Mutations in an antibody Fv modelled against a bacterial response regulatory domain-containing protein

The target is a bacterial response regulatory domain-containing protein, with the sequence: MGQKILMIDDEPDFTELISTLLQFHQFSVDAYNDPKEIVEKINQENYDLVICDLMMDGIDGFEICQRFRKMERYKDTPFIVLSGKTLTDEERKLLLELKVHFVPKPFEPNKLVEKVRKLLVKS

The starting Fv, numbered sequentially along its heavy (H:) and light (L:) chains, is: VH: QVQLQESGPGLVKPSETLSLTCTVSGGSVSIQYWSWIRQPPGKGLEWIGYIYLLGRTYYNPSLKSRVTISVDTAKNQFSLNLNSVTAADTAVYYCARILLFLSSARHYTVSLDVWGQGTPVTVSS VL: DIVMTQSPLSLPVTPGEPASMSCRSSQSPLDSDGENYVDWYLQKPGQSPQLLIYLTSERYSGVSDRFSGSGSGTNFTLKISRVEAEDVGVYYCMQFFNKTVTFGPGTKVDIK

All structures and mutational effects described here come from computation, and none is measured experimentally.

The first mutant, H:Y52P, replaces a CDR-H2 tyrosine that grazes target residues D13 and L17. Computed binding is essentially unchanged, and the starting design remains the running best. The proline makes no lasting contact, and H:Y33, H:L53 and H:R56 lose their links to target L17, T20 and E16, respectively, suggesting that these contribute little.

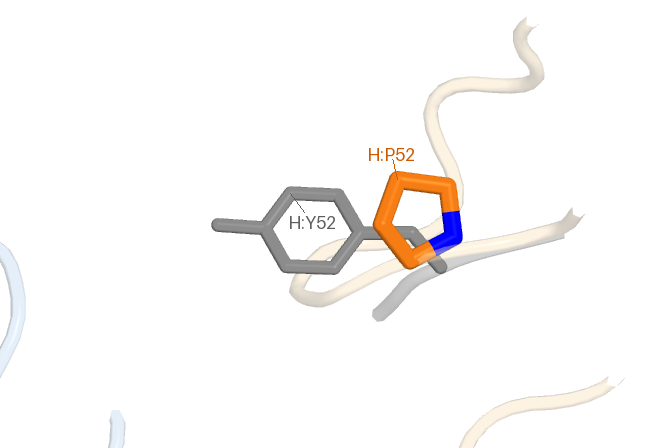
H:Y52P, with the old binder overlaid on the new pose and no target residue near enough to draw; close-ups show old side chains in gray, new ones in orange and target residues in blue. These views use one predicted model apiece and draw its polar contacts as dashes; the text goes by what most predictions agree on, which may be fewer bonds.

L:K99A removes a CDR-L3 lysine that forms a salt bridge with target D13. Computed binding goes up sharply, and this mutant becomes the running best. The alanine has no stable contact, but the Fv shifts. H:I31 trades packing on target F24 for a backbone hydrogen bond to N110, H:A105 settles against D13, and H:Y33 and H:L53 leave L17 and T20. The salt bridge may have held the Fv in a less favorable position.

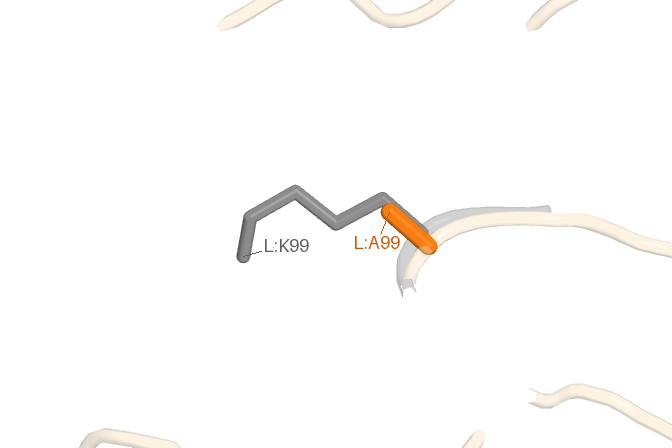
L:K99A, with the old binder overlaid on the new pose and no target residue near enough to draw.

H:L54F alters a CDR-H2 leucine resting on target T20. The mutation is predicted to improve binding and is carried forward. The phenylalanine covers L17 and L21 as well as T20, and its broad ring probably buries more of this largely hydrophobic helix face.

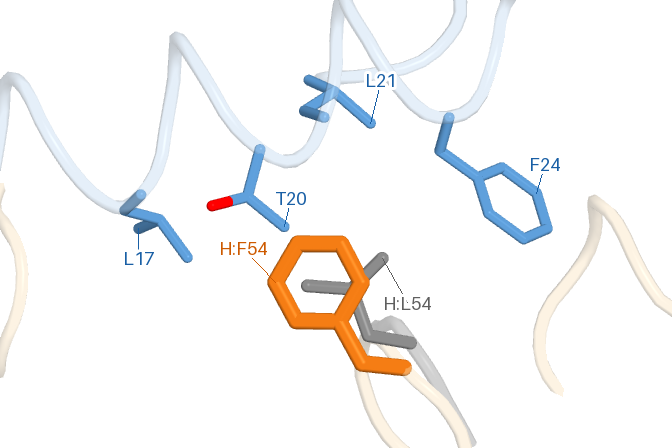
H:L54F with target L17, T20, L21 and F24.

In CDR-H3, H:L100F+H:L102V+H:S103D changes a leucine against target P109, a leucine that packs on F107 and P109 and forms a backbone-to-backbone hydrogen bond with F107, and a serine skimming K105 and P106. Computed binding goes down steeply. The old packing and hydrogen bond persist, H:V102 adds F14 and L17, and H:D103 meets P106, so the contacts do not explain the loss.

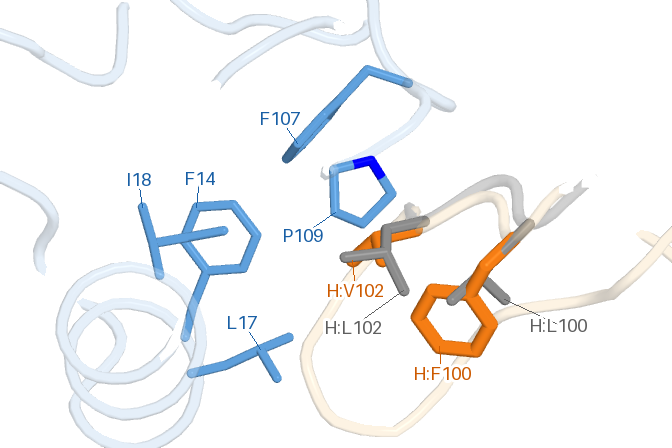
H:L102V and H:L100F with target F14, L17, I18, F107 and P109.

H:S103Q+L:F96V+L:F97L replaces the same serine and two CDR-L3 phenylalanines that lack stable target contacts. Computed binding goes up, and all three mutations join the running best. H:Q103 and the unchanged L:Y37 now pack on target P106, while the new CDR-L3 residues stay clear of the target. Better enclosure of the proline may help, although no single mutation can be credited.

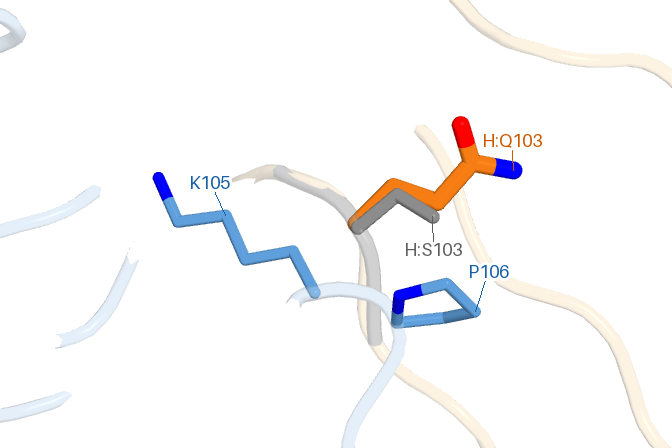
H:S103Q with target K105 and P106.

H:L100Y+H:Q103E+H:A105L mutates CDR-H3 residues lying against target P109, P106 and D13, respectively. The combination is predicted to impair binding severely. No reliable complex emerges, leaving the cause open, though added bulk or a new negative charge could disturb the loop's fit.

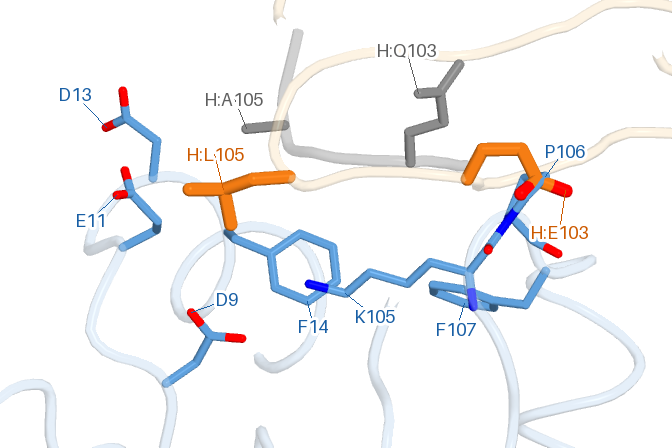
H:A105L and H:Q103E, overlaid on the earlier pose, with target D9, E11, D13, F14, K105, P106 and F107.

In H:F54W+H:F101L+L:Y37P, the original residues contact, in order, the target helix patch (L17, T20, L21 and F24), E108 and P106. Computed binding goes down. The tryptophan covers the same patch, H:L101 packs on F107 and E108, and H:L99 also meets E108. The CDR-L1 proline, however, leaves P106, which may account for part of the decline.

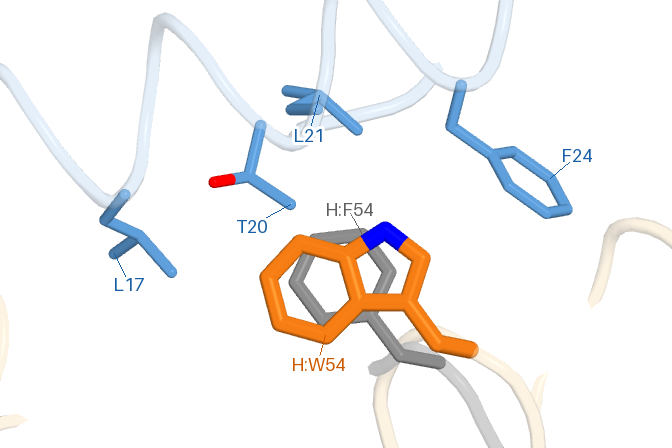
H:F54W with target L17, T20, L21 and F24.

H:Y33K+H:L102Y+H:A105L replaces a CDR-H1 tyrosine hydrogen-bonded to target N110, the leucine at F107 and P109, and the alanine beside D13. A large drop in computed binding follows. The placement of the Fv becomes uncertain, so crowding by the larger CDR-H3 side chains and loss of the hydrogen bond remain conjectures.

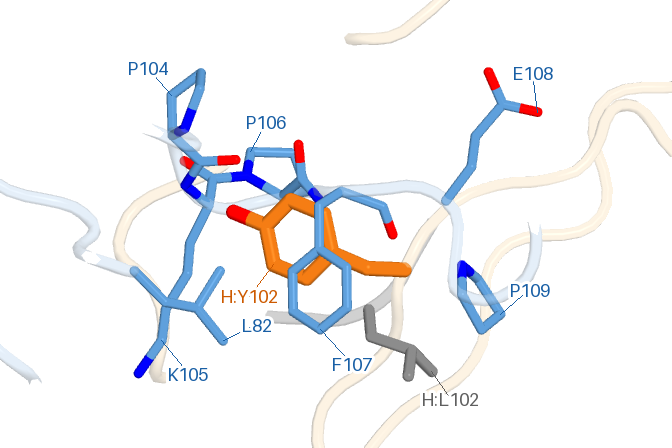
H:L102Y, overlaid on the earlier pose, with target L82 and P104 through P109.

H:L99F+H:L102Q+H:S104T changes the leucine at target F107 and P109, along with CDR-H3 residues that only brush E108 (H:L99) or F14 and L17 (H:S104). Computed binding goes far down. The Fv moves, and H:Q102 keeps the backbone hydrogen bond but exchanges P109 for L17, while the other two residues remain peripheral. A polar amide plausibly suits this hydrophobic site poorly.

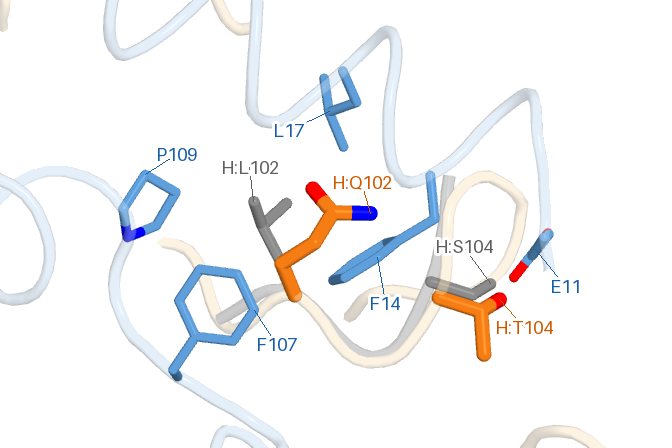
H:L102Q and H:S104T with target E11, F14, L17, F107 and P109.

H:L53G+H:F101R+H:L102E removes hydrophobic side chains from target P109, from E108, and from F107 and P109, respectively. These mutations are predicted to impair binding greatly, and no dependable pose is found. Burying a glutamate among nonpolar residues would be costly, but its effect cannot be separated from the others.

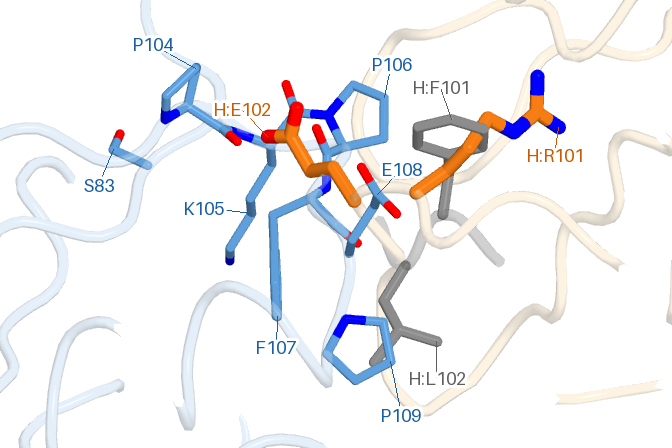
H:L102E and H:F101R, overlaid on the earlier pose, with target S83 and P104 through P109.

H:F54V+H:L100N+L:L55F alters the ring on the target helix patch, a leucine on P109 and a CDR-L2 leucine on P106. Computed binding goes down markedly. Valine reaches only F24, asparagine stays on P109, and both L:F55 and L:Y37 are away from P106. New packing by H:L53 on L17 and L21 and by H:F101 on F107 apparently fails to compensate.

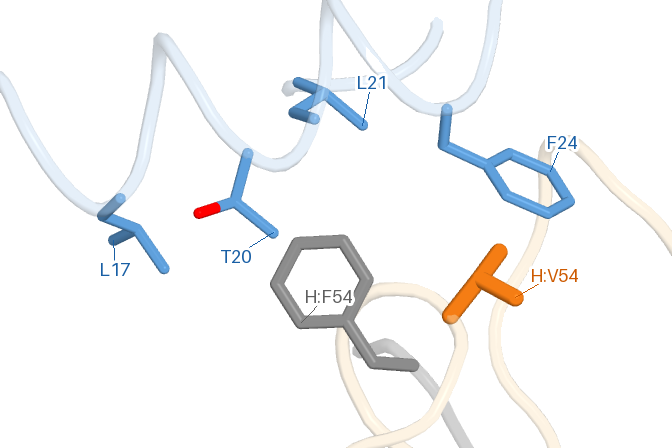
H:F54V with target L17, T20, L21 and F24.

H:L53I+H:F54L+H:L102V changes the residues on target P109, on the helix patch, and on F107 and P109. Computed binding holds about level, and the running best stands. H:L54 retains only T20 and F24, but H:I53 adds L17, H:V102 preserves the leucine's contacts, and H:L99 and H:F101 gain packing on E108 and P106. These gains may offset the smaller side chain at H:54.

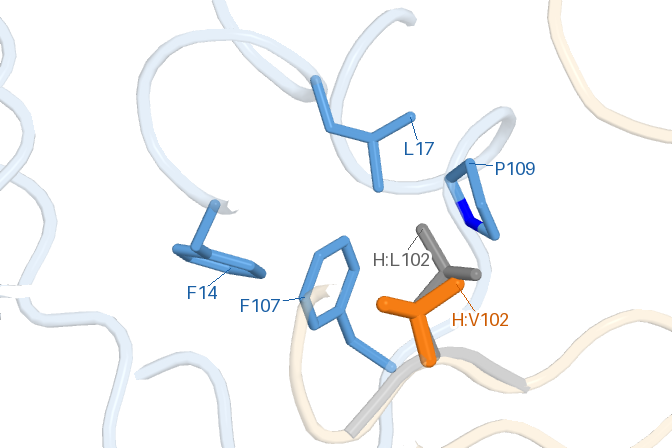
H:L102V with target F14, L17, F107 and P109.

H:F54L+H:Q103S+L:V96F restores three starting residues, replacing the ring on the helix patch, the glutamine on target P106 and a valine without lasting contacts. The reversion is predicted to impair binding. H:L54 touches only T20, H:S103 makes a backbone hydrogen bond to K105, and L:L55 leaves P106. Although H:I31, H:L53 and H:F101 pick up target H25, L17 and P106, the lost packing seems to matter more.

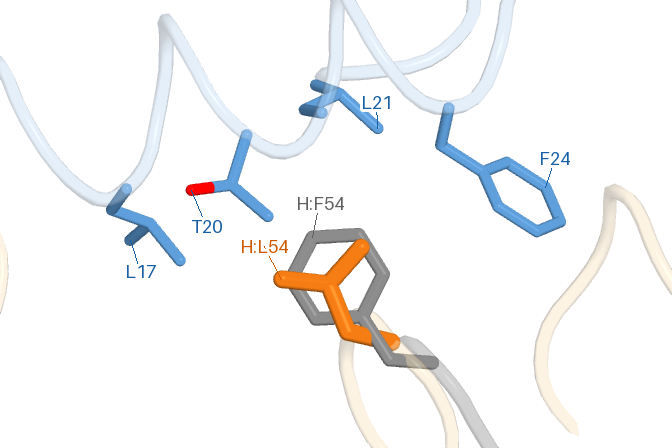
H:F54L with target L17, T20, L21 and F24.

H:L102Y, now alone, replaces the leucine at target F107 and P109. Computed binding goes down. The tyrosine keeps those contacts and the backbone hydrogen bond and adds L17, while H:Y33 packs on N110 and H:R106 forms a salt bridge with D13. The contacts give no reason for the decline, but the ring may fit the site less comfortably.

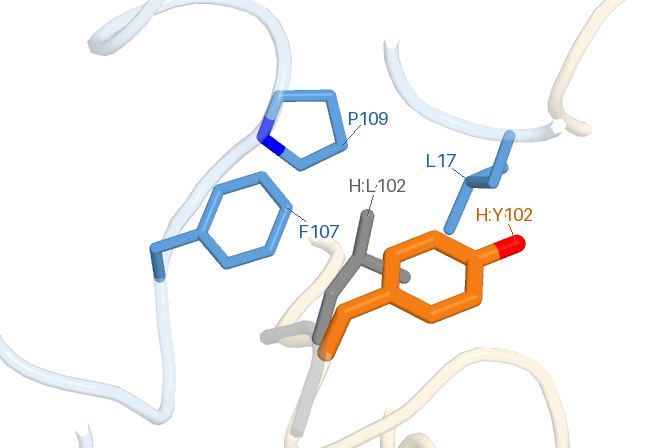
H:L102Y with target L17, F107 and P109.

H:L53V+H:L99H+L:Y37Q mutates residues that pack on target P109, graze E108 and pack on P106, respectively. The result is a steep fall in computed binding. H:H99 hydrogen-bonds to E108, and CDR-H3 gains contacts with F14, L17 and K105. However, H:V53 moves from P109 to L17 and L:Q37 leaves P106, so reduced packing on the prolines is a possible cause.

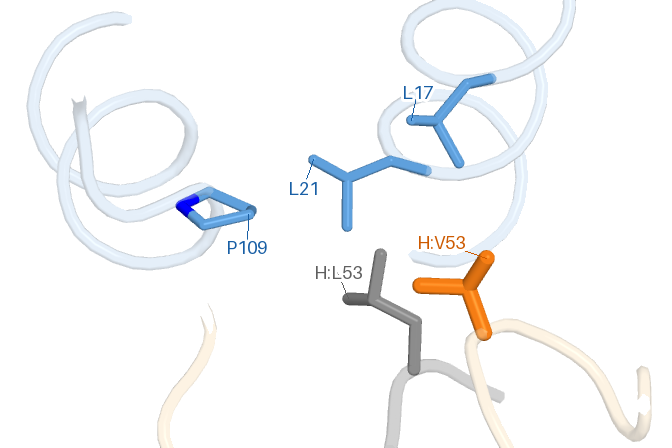
H:L53V with target L17, L21 and P109.

H:F54N+H:L99D+H:A105W replaces the ring on the helix patch, the leucine near target E108 and the alanine against D13. The set is predicted to impair binding heavily, and the complex cannot be modelled with confidence. Lost hydrophobic cover, repulsion from E108 and crowding by the tryptophan could each contribute.

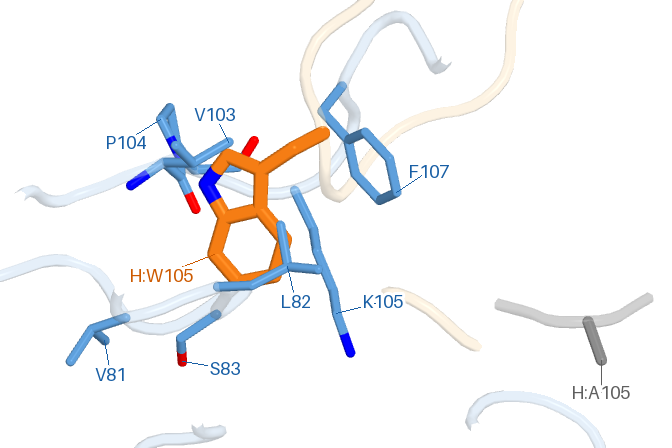
H:A105W, overlaid on the earlier pose, with target V81, L82, S83, V103, P104, K105 and F107.

H:L102W changes only the leucine at target F107 and P109. Computed binding goes down sharply. The tryptophan retains the leucine's contacts and extends to F14, L17, I18 and L21, and H:A105 meets F14, but H:L53 comes off P109. Together with the tyrosine result, this suggests that a large ring wedges into the site at the expense of the surrounding fit.

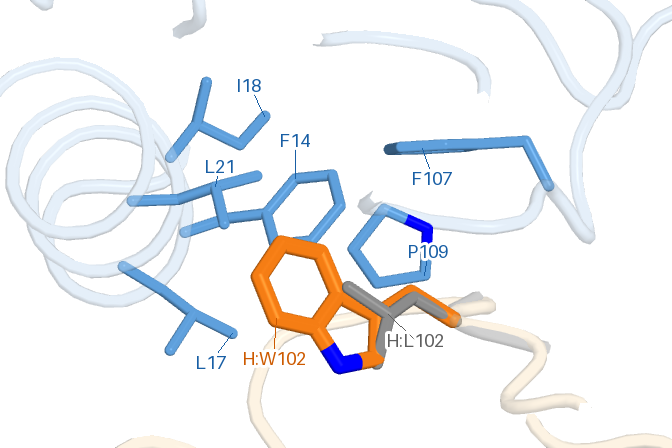
H:L102W with target F14, L17, I18, L21, F107 and P109.

The best design overall is H:L54F+H:S103Q+L:F96V+L:F97L+L:K99A, which has a confidently modelled interface and far better computed binding than the start. Its sequence is: VH: QVQLQESGPGLVKPSETLSLTCTVSGGSVSIQYWSWIRQPPGKGLEWIGYIYLFGRTYYNPSLKSRVTISVDTAKNQFSLNLNSVTAADTAVYYCARILLFLQSARHYTVSLDVWGQGTPVTVSS VL: DIVMTQSPLSLPVTPGEPASMSCRSSQSPLDSDGENYVDWYLQKPGQSPQLLIYLTSERYSGVSDRFSGSGSGTNFTLKISRVEAEDVGVYYCMQVLNATVTFGPGTKVDIK

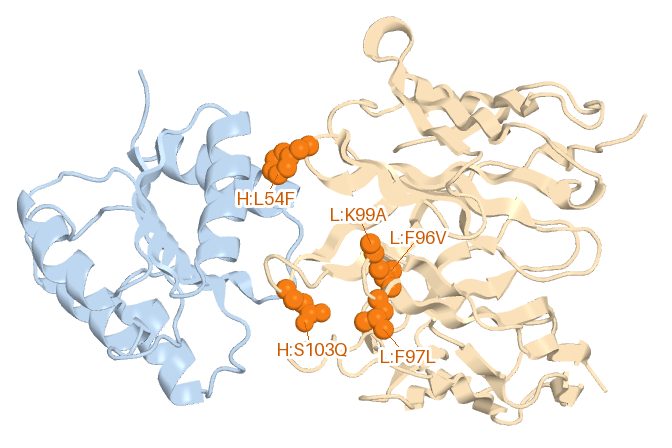
The final complex, with the target in pale blue, the binder in pale orange and side chains differing from the start as orange spheres.

The predictions favor a binder that packs around the target's P106 to P109 segment and covers the neighboring helix. H:102 pairs its backbone with target F107 and does best with a medium aliphatic side chain, either leucine or, in one combination, valine. Phenylalanine at H:54 suits the patch of L17, T20, L21 and F24. In the favored arrangement, H:L53 and H:L100 rest on P109, H:F101 on E108, and H:Q103, L:Y37 and L:L55 on P106, while H:Y33 and the backbone of H:I31 hydrogen-bond to N110.

The predictions disfavor tyrosine or tryptophan at H:102, and prefer alanine to lysine at L:99 despite the lost salt bridge to target D13. Less certainly, because the evidence comes from combined mutations, they argue against polar or charged residues at H:102, bulk at H:105, small or polar residues at H:54, and replacement of H:L100 or L:Y37. Additional contacts alone do not ensure better computed binding.